# A nanobody against ribonuclease P protein component 2

The target is ribonuclease P protein component 2 from Thermoprotei: MKKIKERKRYLIFKIVGNIEIDKKELDSKISAVIKRLYGIQGLVHSGYKLMVYNRHTKTGIIRCNHKDLDLVRSSLLFLPNVINSGDVNVITIKTSGTLSKAMKSLEKT

The starting nanobody, numbered sequentially along its chain, is: QVQLVESGGGLVQAGGSLRLSCAASGSTSRIGVTGWYRQAPGKERELVAAIRISSGDTYYADSVKGRFTISRDNAKNTVYLQMNSLKPEDTAVYYCAAMLRGSLPLYWGQGTQVTVSS

Predicted complex (target, then binder):
């Protein structure tokens, strides 16, 4: 059976709180949370990718397969625990079906 | 070191309700997120709801949205799962799990059986 490429979704998020973190470290922490919650197979099959992250505004875009939005949302709830800042939270601003629309939304924030 | 004890499981008819409790003891001030997982026979354990203790922010799996509510009582170090409009497919062992700040491993309770009859 041939696999059809999964549709993607783009989740725009913001980190709220006093923390300094770059894209590489953030990607590592998000990946670690996904692996902890859903295993290596969950990480691989979710289509997870940290597309962009602006460390000054603390906003970014996560790609995943459309069926795995729950995997990303749940992982972002746990994320503050592993970036180890006291009053840090991660909020979802919106989701979109294309990277272009997600990028436009990120620029407005 | 954290210990979690679930209670409130049982047998209920479809359409009914149950409230699960997860009482935490030990280093409870270090708990950052508490979640409820369930595991039905022959299936993998799945996260159904979670709450970030400091903010009260919640997550719900799509299969339980609108029917389940997670809440907390910080004075009692207890997290609740109110399960309404129960369906036979909600039948599972329900586990409480906690993630501590700065720590990736989860602490698990022993589980409580929920059985929903048609």
């Amino acid at each position: 059976m041939k696999k059809i490429k999964e549709r993607k979704r783009y989740l725009i998020f913001k980190i709220v709180g006093n923390i300094e973190i770059d894209k590489k470290e953030l990607d590592s922490k998000i990946s670690a949370v996904i692996k902890r919650l859903y295993g290596i197979q969950g990480l691989v099959h979710s289509g997870y990718k940290l597309m962009v992250y602006n460390r000054h505004t603390k906003t970014g875009i996560i790609r995943c397969n459309h069926k795995d939005l729950d995997l990303v949302r749940s992982s972002l709830l746990f994320l503050p625990n592993v970036i180890n800042s006291g009053d840090v939270n991660v909020i979802t601003i919106k989701t979109s079906g294309t990277l272009s629309k997600a990028m436009k939304s990120l620029e407005k924030t | 070191q954290v210990q979690l004890v679930e209670s409130g499981g049982g047998l209920v008819q479809a359409g009914g309700s149950l409230r699960l409790s997860c009482a935490a003891s030990g280093s409870t001030s270090r708990i950052g997120v508490t979640g409820w997982y369930r595991q039905a026979p022959g299936k993998e354990r799945e996260l159904v709801a979670a709450i970030r203790i400091s903010s009260g922010d919640t997550y719900y799996a799509d299969s339980v949205k609108g029917r389940f509510t997670i809440s907390r009582d910080n004075a009692k170090n207890t997290v609740y799962l109110q399960m309404n409009s129960l369906k036979p497919e909600d039948t599972a062992v329900y586990y409480c799990a906690a993630m501590l700040r700065g720590s990736l491993p989860l602490y698990w309770g022993q589980g409580t059986q929920v059985t929903v009859s048609s």

All structures and binding outcomes here are computed predictions, and none has been measured experimentally.

## CDR1 and the flanking contacts

The first mutant carries T28→V and V33→D in CDR1, and it is predicted to bind far more weakly than the starting design, which remains the reference. Originally the binder's T28 makes no steady contact, while its V33 rests against the target's F78. The mutant has no reliable docked position, so there are no new contacts to read. A carboxylate against an aromatic face is the likelier problem, since it would give up water for little in return, but the two substitutions are not separated.

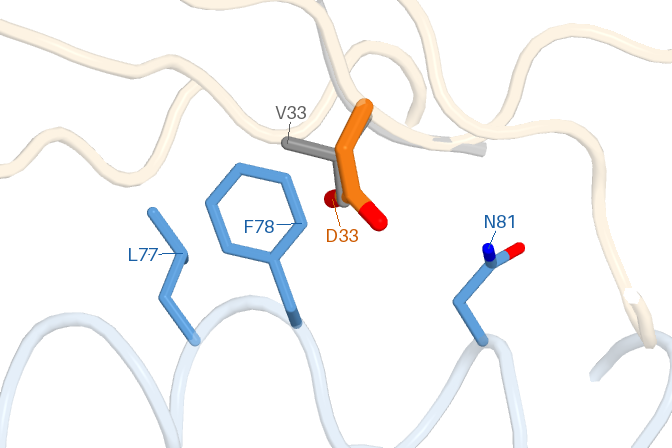
The binder's V33→D near target L77, F78 and N81, with the old side chain in gray, the new one in orange and target residues in blue. Here and below, any dashes link polar atoms that lie close in one sampled model; some don't hold up in repeat predictions, and the text doesn't count them.

With P105→K in CDR3, predicted affinity is higher, and this mutant becomes the reference. Proline and lysine both only graze the target's R36, so the local contacts do not explain the gain. Elsewhere, the binder's V33 now reaches target L77. Removing the proline may let the loop settle differently and improve the fit nearby.

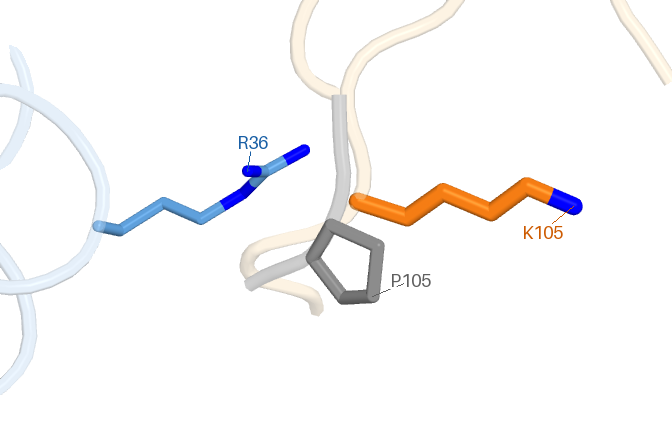
P105→K on the binder, beside the target's R36.

Combining V33→S with Y59→F in CDR2 makes the modelled interaction stronger, and both substitutions are carried forward. The binder's serine keeps the valine's contact with target F78, gives up L77 and adds a hydrogen bond to N81. Its F59 lies against target D70, R73 and S74 just as the tyrosine did, so that packing does not need the hydroxyl. Binder R52 also gains a hydrogen bond to the backbone of target L76, while binder M99 loses its backbone bond to N81. The serine's new bond is an appealing explanation, but either substitution could be responsible.

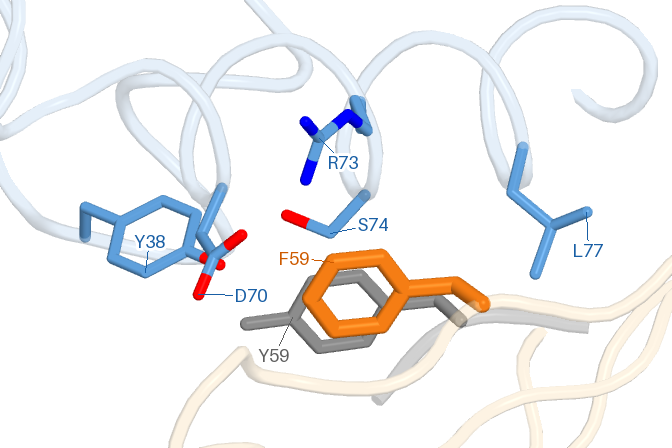
The binder's Y59→F among target Y38, D70, R73, S74 and L77.

On its own, T28→V leaves predicted affinity about the same, and the reference stands. Neither side chain holds a steady contact with the target. This tolerance points more firmly to the aspartate as the trouble in the first mutant.

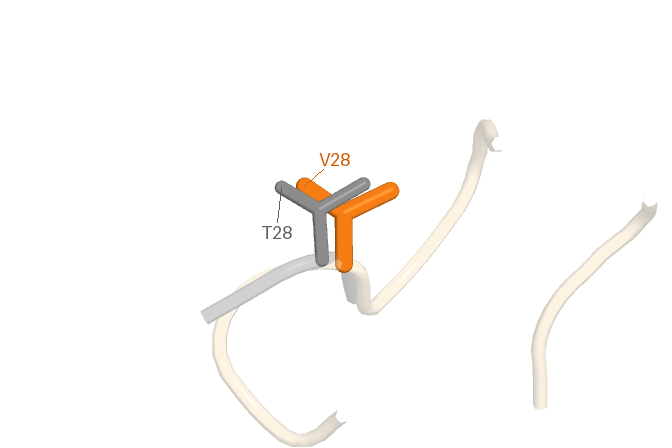
T28→V on the binder, with no target residue close enough to show.

## CDR3 and CDR1 around the target's N81

For L100→Y with R101→G, the modelled interaction gets much weaker, so neither is kept. Both binder positions merely brush the target's N81, before and after, and the only contact lost is the bond from binder R52 to the backbone of target L76. That hardly accounts for so large a drop. A bulky ring next to a flexible glycine might disturb the shape of CDR3.

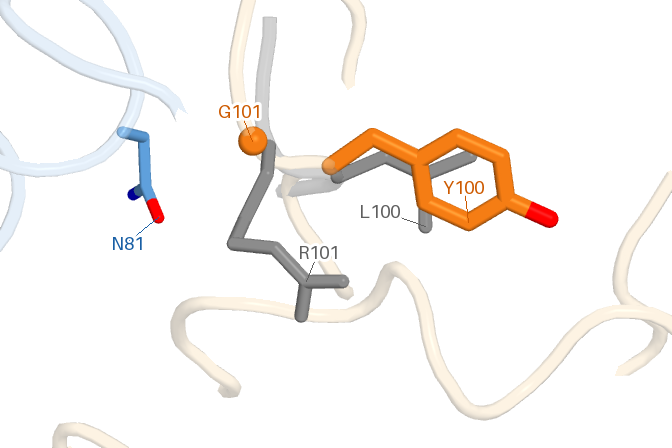
The binder's L100→Y and R101→G, with the target's N81.

The L100→V mutant is predicted to bind about as tightly as the reference and is not adopted. Valine, like leucine, is only marginally in touch with target N81, so a smaller aliphatic side chain seems to serve equally well.

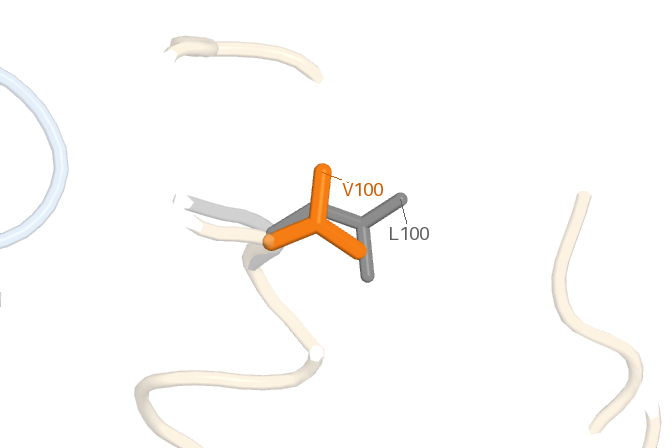
L100→V on the binder, where no target residue is near enough to draw.

Pairing T28→V with S33→T gives higher predicted affinity, and the pair enters the reference. Binder position 28 still has no steady contact, and its substitution was neutral alone, so the threonine probably supplies the gain. It preserves the serine's packing against target F78 and its hydrogen bond to N81, and it adds both packing on L77 and a bond to that residue's backbone. Threonine offers valine's branched shape together with serine's hydroxyl, which suits a site where hydrophobic side chains sit beside polar groups. The bond from binder R52 to target L76 disappears without preventing the improvement.

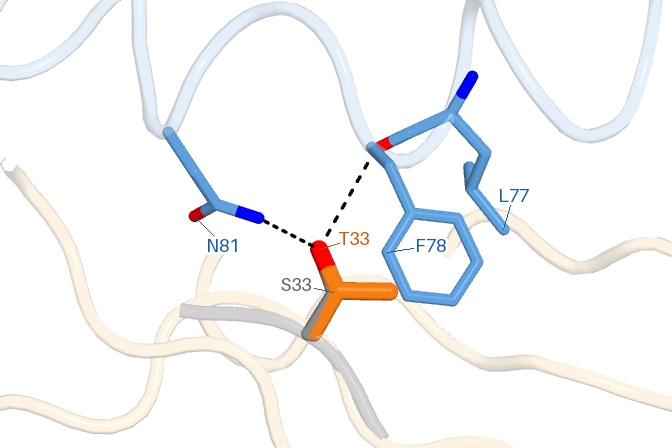
The binder's S33→T with target L77, F78 and N81.

## CDR2 and the surface from target D70 to N89

After F59→L, the binder is predicted to bind more weakly, and the reference keeps its phenylalanine. The ring spans target D70, R73 and S74, whereas leucine reaches only R73 and S74. The framework picks up contacts, with binder Y37 packing and hydrogen bonding against target Y38, and binder L47 meeting S74. However, binder T33 loses its bond to the L77 backbone and binder A50 leaves F78. The broad, flat ring seems to help seat the nanobody so that these central contacts can form.

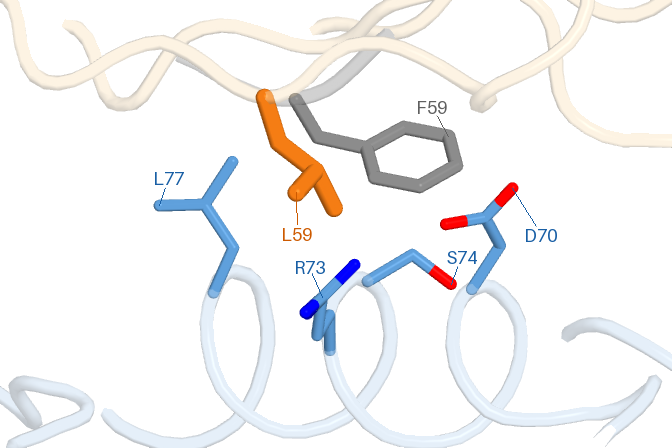
F59→L on the binder, facing target D70, R73, S74 and L77.

Predicted affinity is far lower with T33→M and S103→Q, and both are dropped. The binder's methionine lies against target L77, F78 and N81 but forms none of the threonine's hydrogen bonds. At binder position 103, a glancing contact with N81 and V82 becomes a backbone hydrogen bond to N81, and binder L100 gains a similar bond. These evidently do not compensate. I suspect the longer side chain and missing hydroxyl at position 33, although the glutamine may contribute.

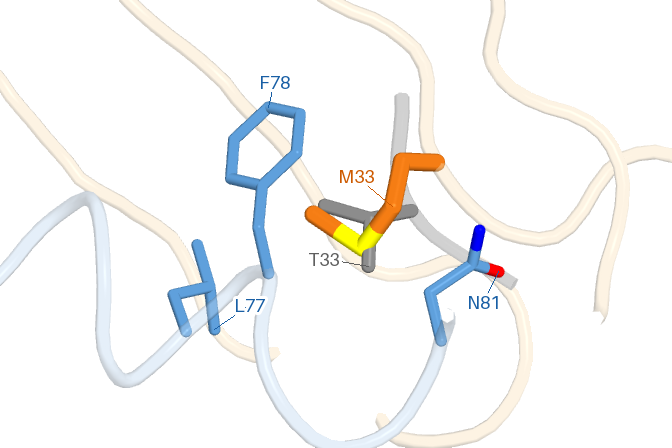
The binder's T33→M against target L77, F78 and N81.

I51→V together with S103→E leaves the modelled interaction essentially unchanged, and the reference stays. Binder position 51 only skims target L77 with either side chain, and the glutamate is as loosely associated with N81 and V82 as the serine was. Binder L106 gains packing on target L37, while binder D57 loses its hydrogen bond to N89. Position 103 apparently has room for a longer polar residue, which adds to the suspicion about the methionine in the previous mutant.

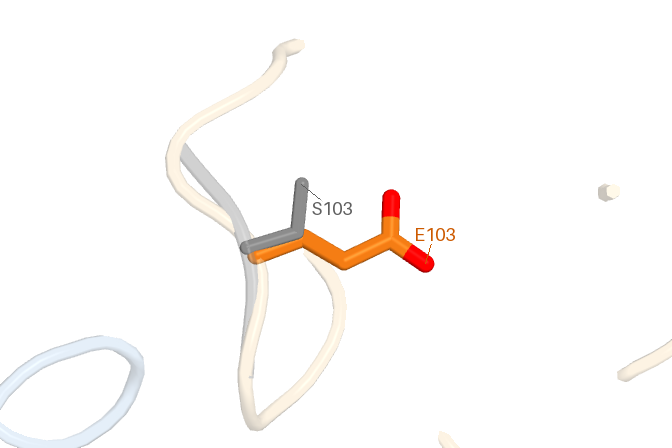
S103→E on the binder, with no target residue in drawing range.

The mutant with I51→T and R101→N has much the same predicted affinity and is not carried forward. The binder's threonine remains at the fringe of target L77. Where the arginine grazed target N81 and S85, the asparagine makes a backbone hydrogen bond to N81 and rests against S85 and G86. Binder R52 bonds to the G86 backbone, and binder S54 replaces D57 as the partner of target N89. Polar contacts along this edge may simply trade against bonds to water, for little net benefit.

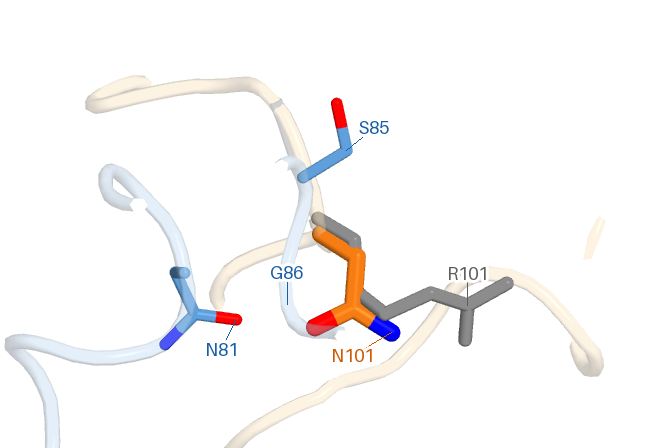
The binder's R101→N beside target N81, S85 and G86.

With T33→L and D57→S, the modelled interaction becomes far weaker, and the reference is retained. The binder's S57 bonds to target N89 as the aspartate did. Its L33 still contacts target L77 and F78 but cannot make the threonine's bonds to N81 and the L77 backbone, and binder R52 no longer packs against L77. New contacts from binder L47 to target F78, D62 to D70 and the L100 backbone to N81 do not make up the difference. As with methionine, a larger side chain lacking a hydroxyl appears to fit position 33 poorly.

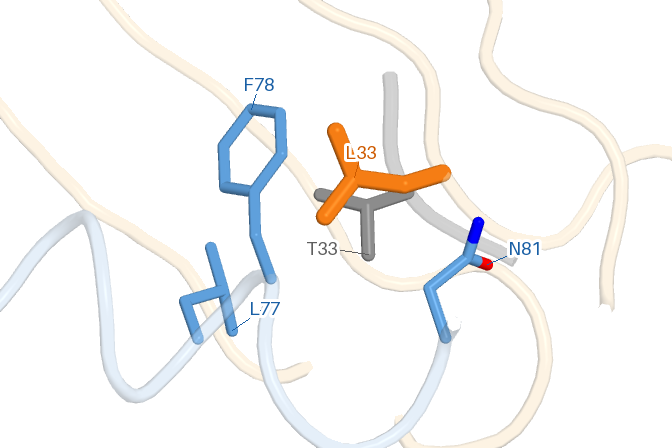
T33→L on the binder, shown with target L77, F78 and N81.

Taken alone, D57→S makes no appreciable difference to predicted affinity, so the aspartate stays. Either binder residue hydrogen bonds to target N89, and the negative charge seems unnecessary. This leaves T33→L as the probable cause of the preceding loss.

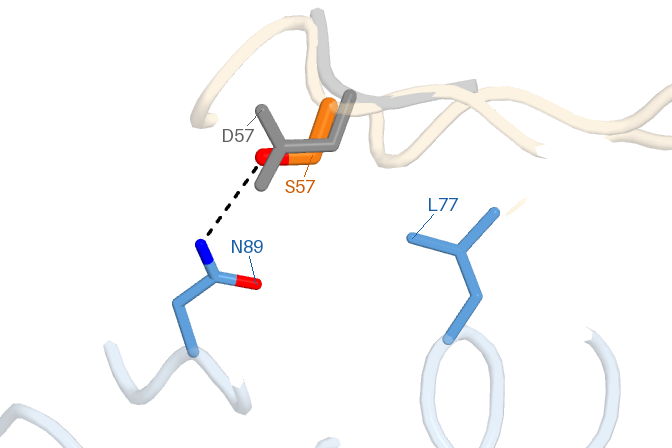
The binder's D57→S near target L77 and N89.

## The loop positions bordering the central contacts

The combination of G32→S and I51→V is predicted to bind much more weakly and is discarded. Binder position 51 remains on the margin of target L77. The serine turns the glycine's faint contact with target N81 into a hydrogen bond, but the neighbouring binder T33 loses its own bond to N81, along with its packing and backbone bond at L77. Since I51→V was tolerated in another pairing, the serine is the likelier cause. Glycine may allow a backbone shape or a close approach that places T33 properly.

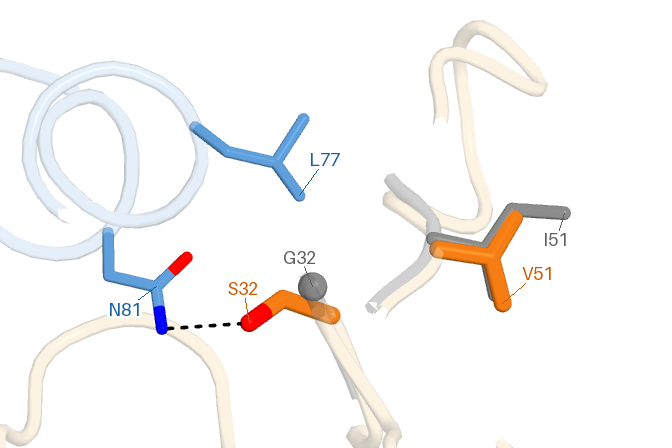
G32→S and I51→V on the binder, with target L77 and N81.

For G32→Q with S55→T, predicted affinity is far lower, and the reference is unchanged. The binder's glutamine extends past target N81 to P80, S85 and G86 but touches them all only lightly, and position 55 loses its slight contact with target N89. Binder T33 again gives up its packing and backbone bond at target L77. The recurrence suggests that a side chain at position 32 displaces the threonine, though S55→T is not tested separately.

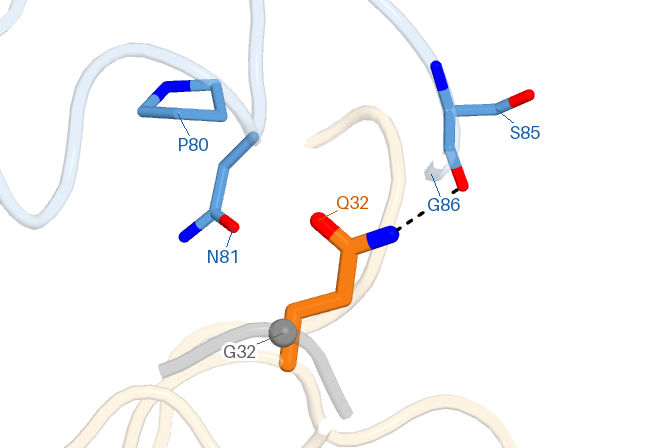
The binder's G32→Q alongside target P80, N81, S85 and G86.

R101→G by itself leaves the modelled interaction about as strong as before and is not kept. The binder's arginine only skirts target N81 and S85, and glycine retains the light contact with N81. Binder R52 gains a bond to the backbone of target V88, while binder D57 lets go of N89. The earlier drop with L100→Y and R101→G therefore probably comes from the tyrosine or from the combination, although the reference has changed since then.

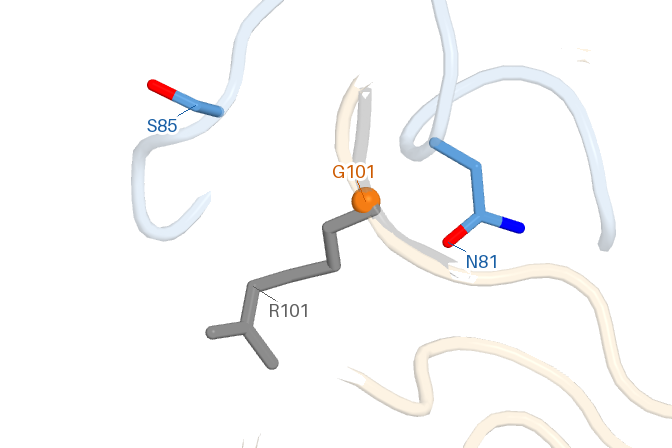
R101→G on the binder, near target N81 and S85.

With I51→V and L100→I, predicted affinity holds roughly level, and the reference remains. These binder positions stay on the outskirts of target L77 and N81, respectively. Such conservative aliphatic exchanges seem to matter little where contact is so slight.

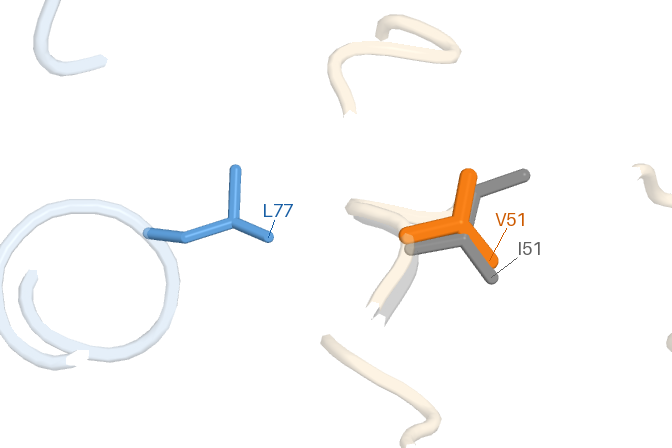
The binder's I51→V next to the target's L77.

## CDR3 along the helix bearing target R36

The mutant carrying G32→T and L106→G is predicted to bind far more weakly, and neither substitution is retained. In the reference, binder G32 grazes target N81 and binder L106 lies against R36, but the mutant yields no dependable docked arrangement. A branched residue at position 32 could displace T33, while glycine at 106 removes a packing side chain and may loosen CDR3. Their effects cannot be separated here.

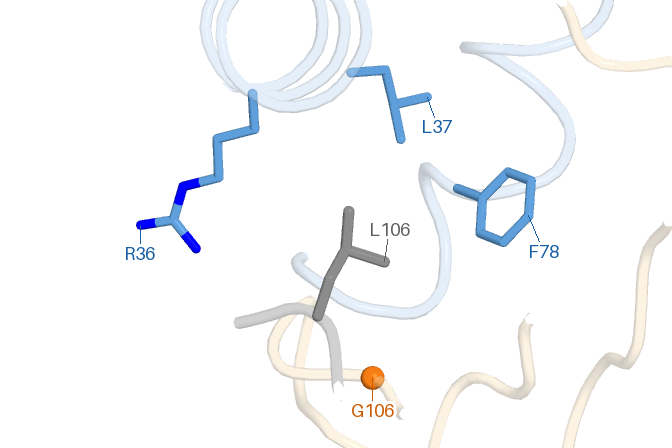
L106→G on the binder, with target R36, L37 and F78.

F59→H with L104→F makes the modelled interaction weaker, so the reference stands. The binder's F104 preserves the leucine's packing against target A32, V33 and V82 and its backbone hydrogen bond to R36. Its H59 keeps target D70 and S74 but loses R73. Binder K65 gains a salt bridge to D70, and binder D57 loses its bond to N89. As with leucine at position 59, the smaller side chain covers less of the helix, which could explain the decline, though a cost from F104 cannot be excluded.

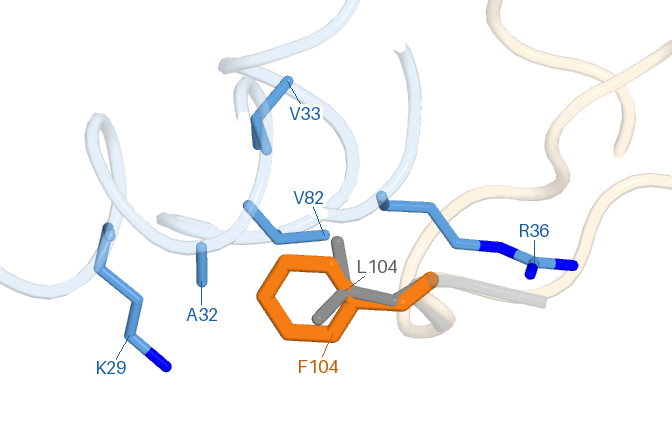
The binder's L104→F among target K29, A32, V33, R36 and V82.

## What the target asks of a binder

The best design carries T28→V, V33→T, Y59→F and P105→K, and it is predicted to bind far more tightly than the starting nanobody, with a confidently modelled interface.

Its sequence is: QVQLVESGGGLVQAGGSLRLSCAASGSVSRIGTTGWYRQAPGKERELVAAIRISSGDTFYADSVKGRFTISRDNAKNTVYLQMNSLKPEDTAVYYCAAMLRGSLKLYWGQGTQVTVSS

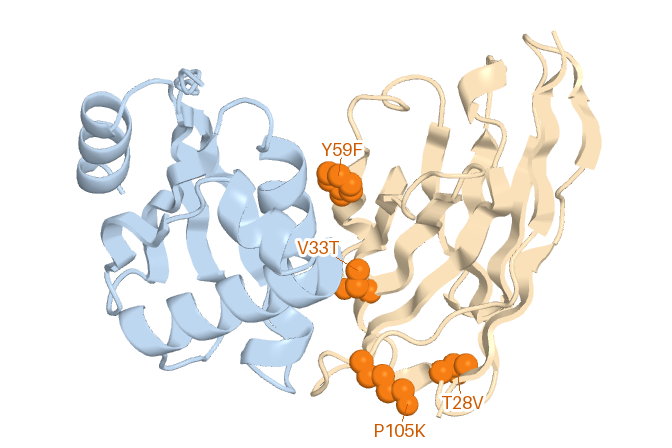
The final complex, with the target in pale blue, the binder in pale orange and side chains that differ from the start as orange spheres.

The predictions favor a binder that engages the target's L77, F78 and N81 with a close mix of packing and hydrogen bonding. Threonine at binder position 33 does this best among the residues tried, and glycine at 32 appears to keep it in place. Binder A50, R52, M99 and G102 support the same patch, but they are never varied, so their importance is inferred from contacts alone.

On one flank, the predictions favor a broad aromatic ring at binder position 59, spanning target D70, R73 and S74. On the other, binder L104 covers target A32, V33 and V82, and binder L106 rests on R36, which suggests keeping hydrophobic side chains at both. Lysine is preferred to proline at binder position 105, for reasons the contacts leave unclear. Binder positions 28, 51, 57, 101 and 103 accept some variation, as does 100 among branched aliphatic residues, without a predicted gain.

The changes to avoid are aspartate or a larger hydrophobic residue at binder position 33, a side chain at 32, a smaller residue at 59 and probably tyrosine at 100, bearing in mind that most were tested in pairs. In these models, extra contacts at the periphery do not repay the loss of the threonine's hold on the target's L77 and N81.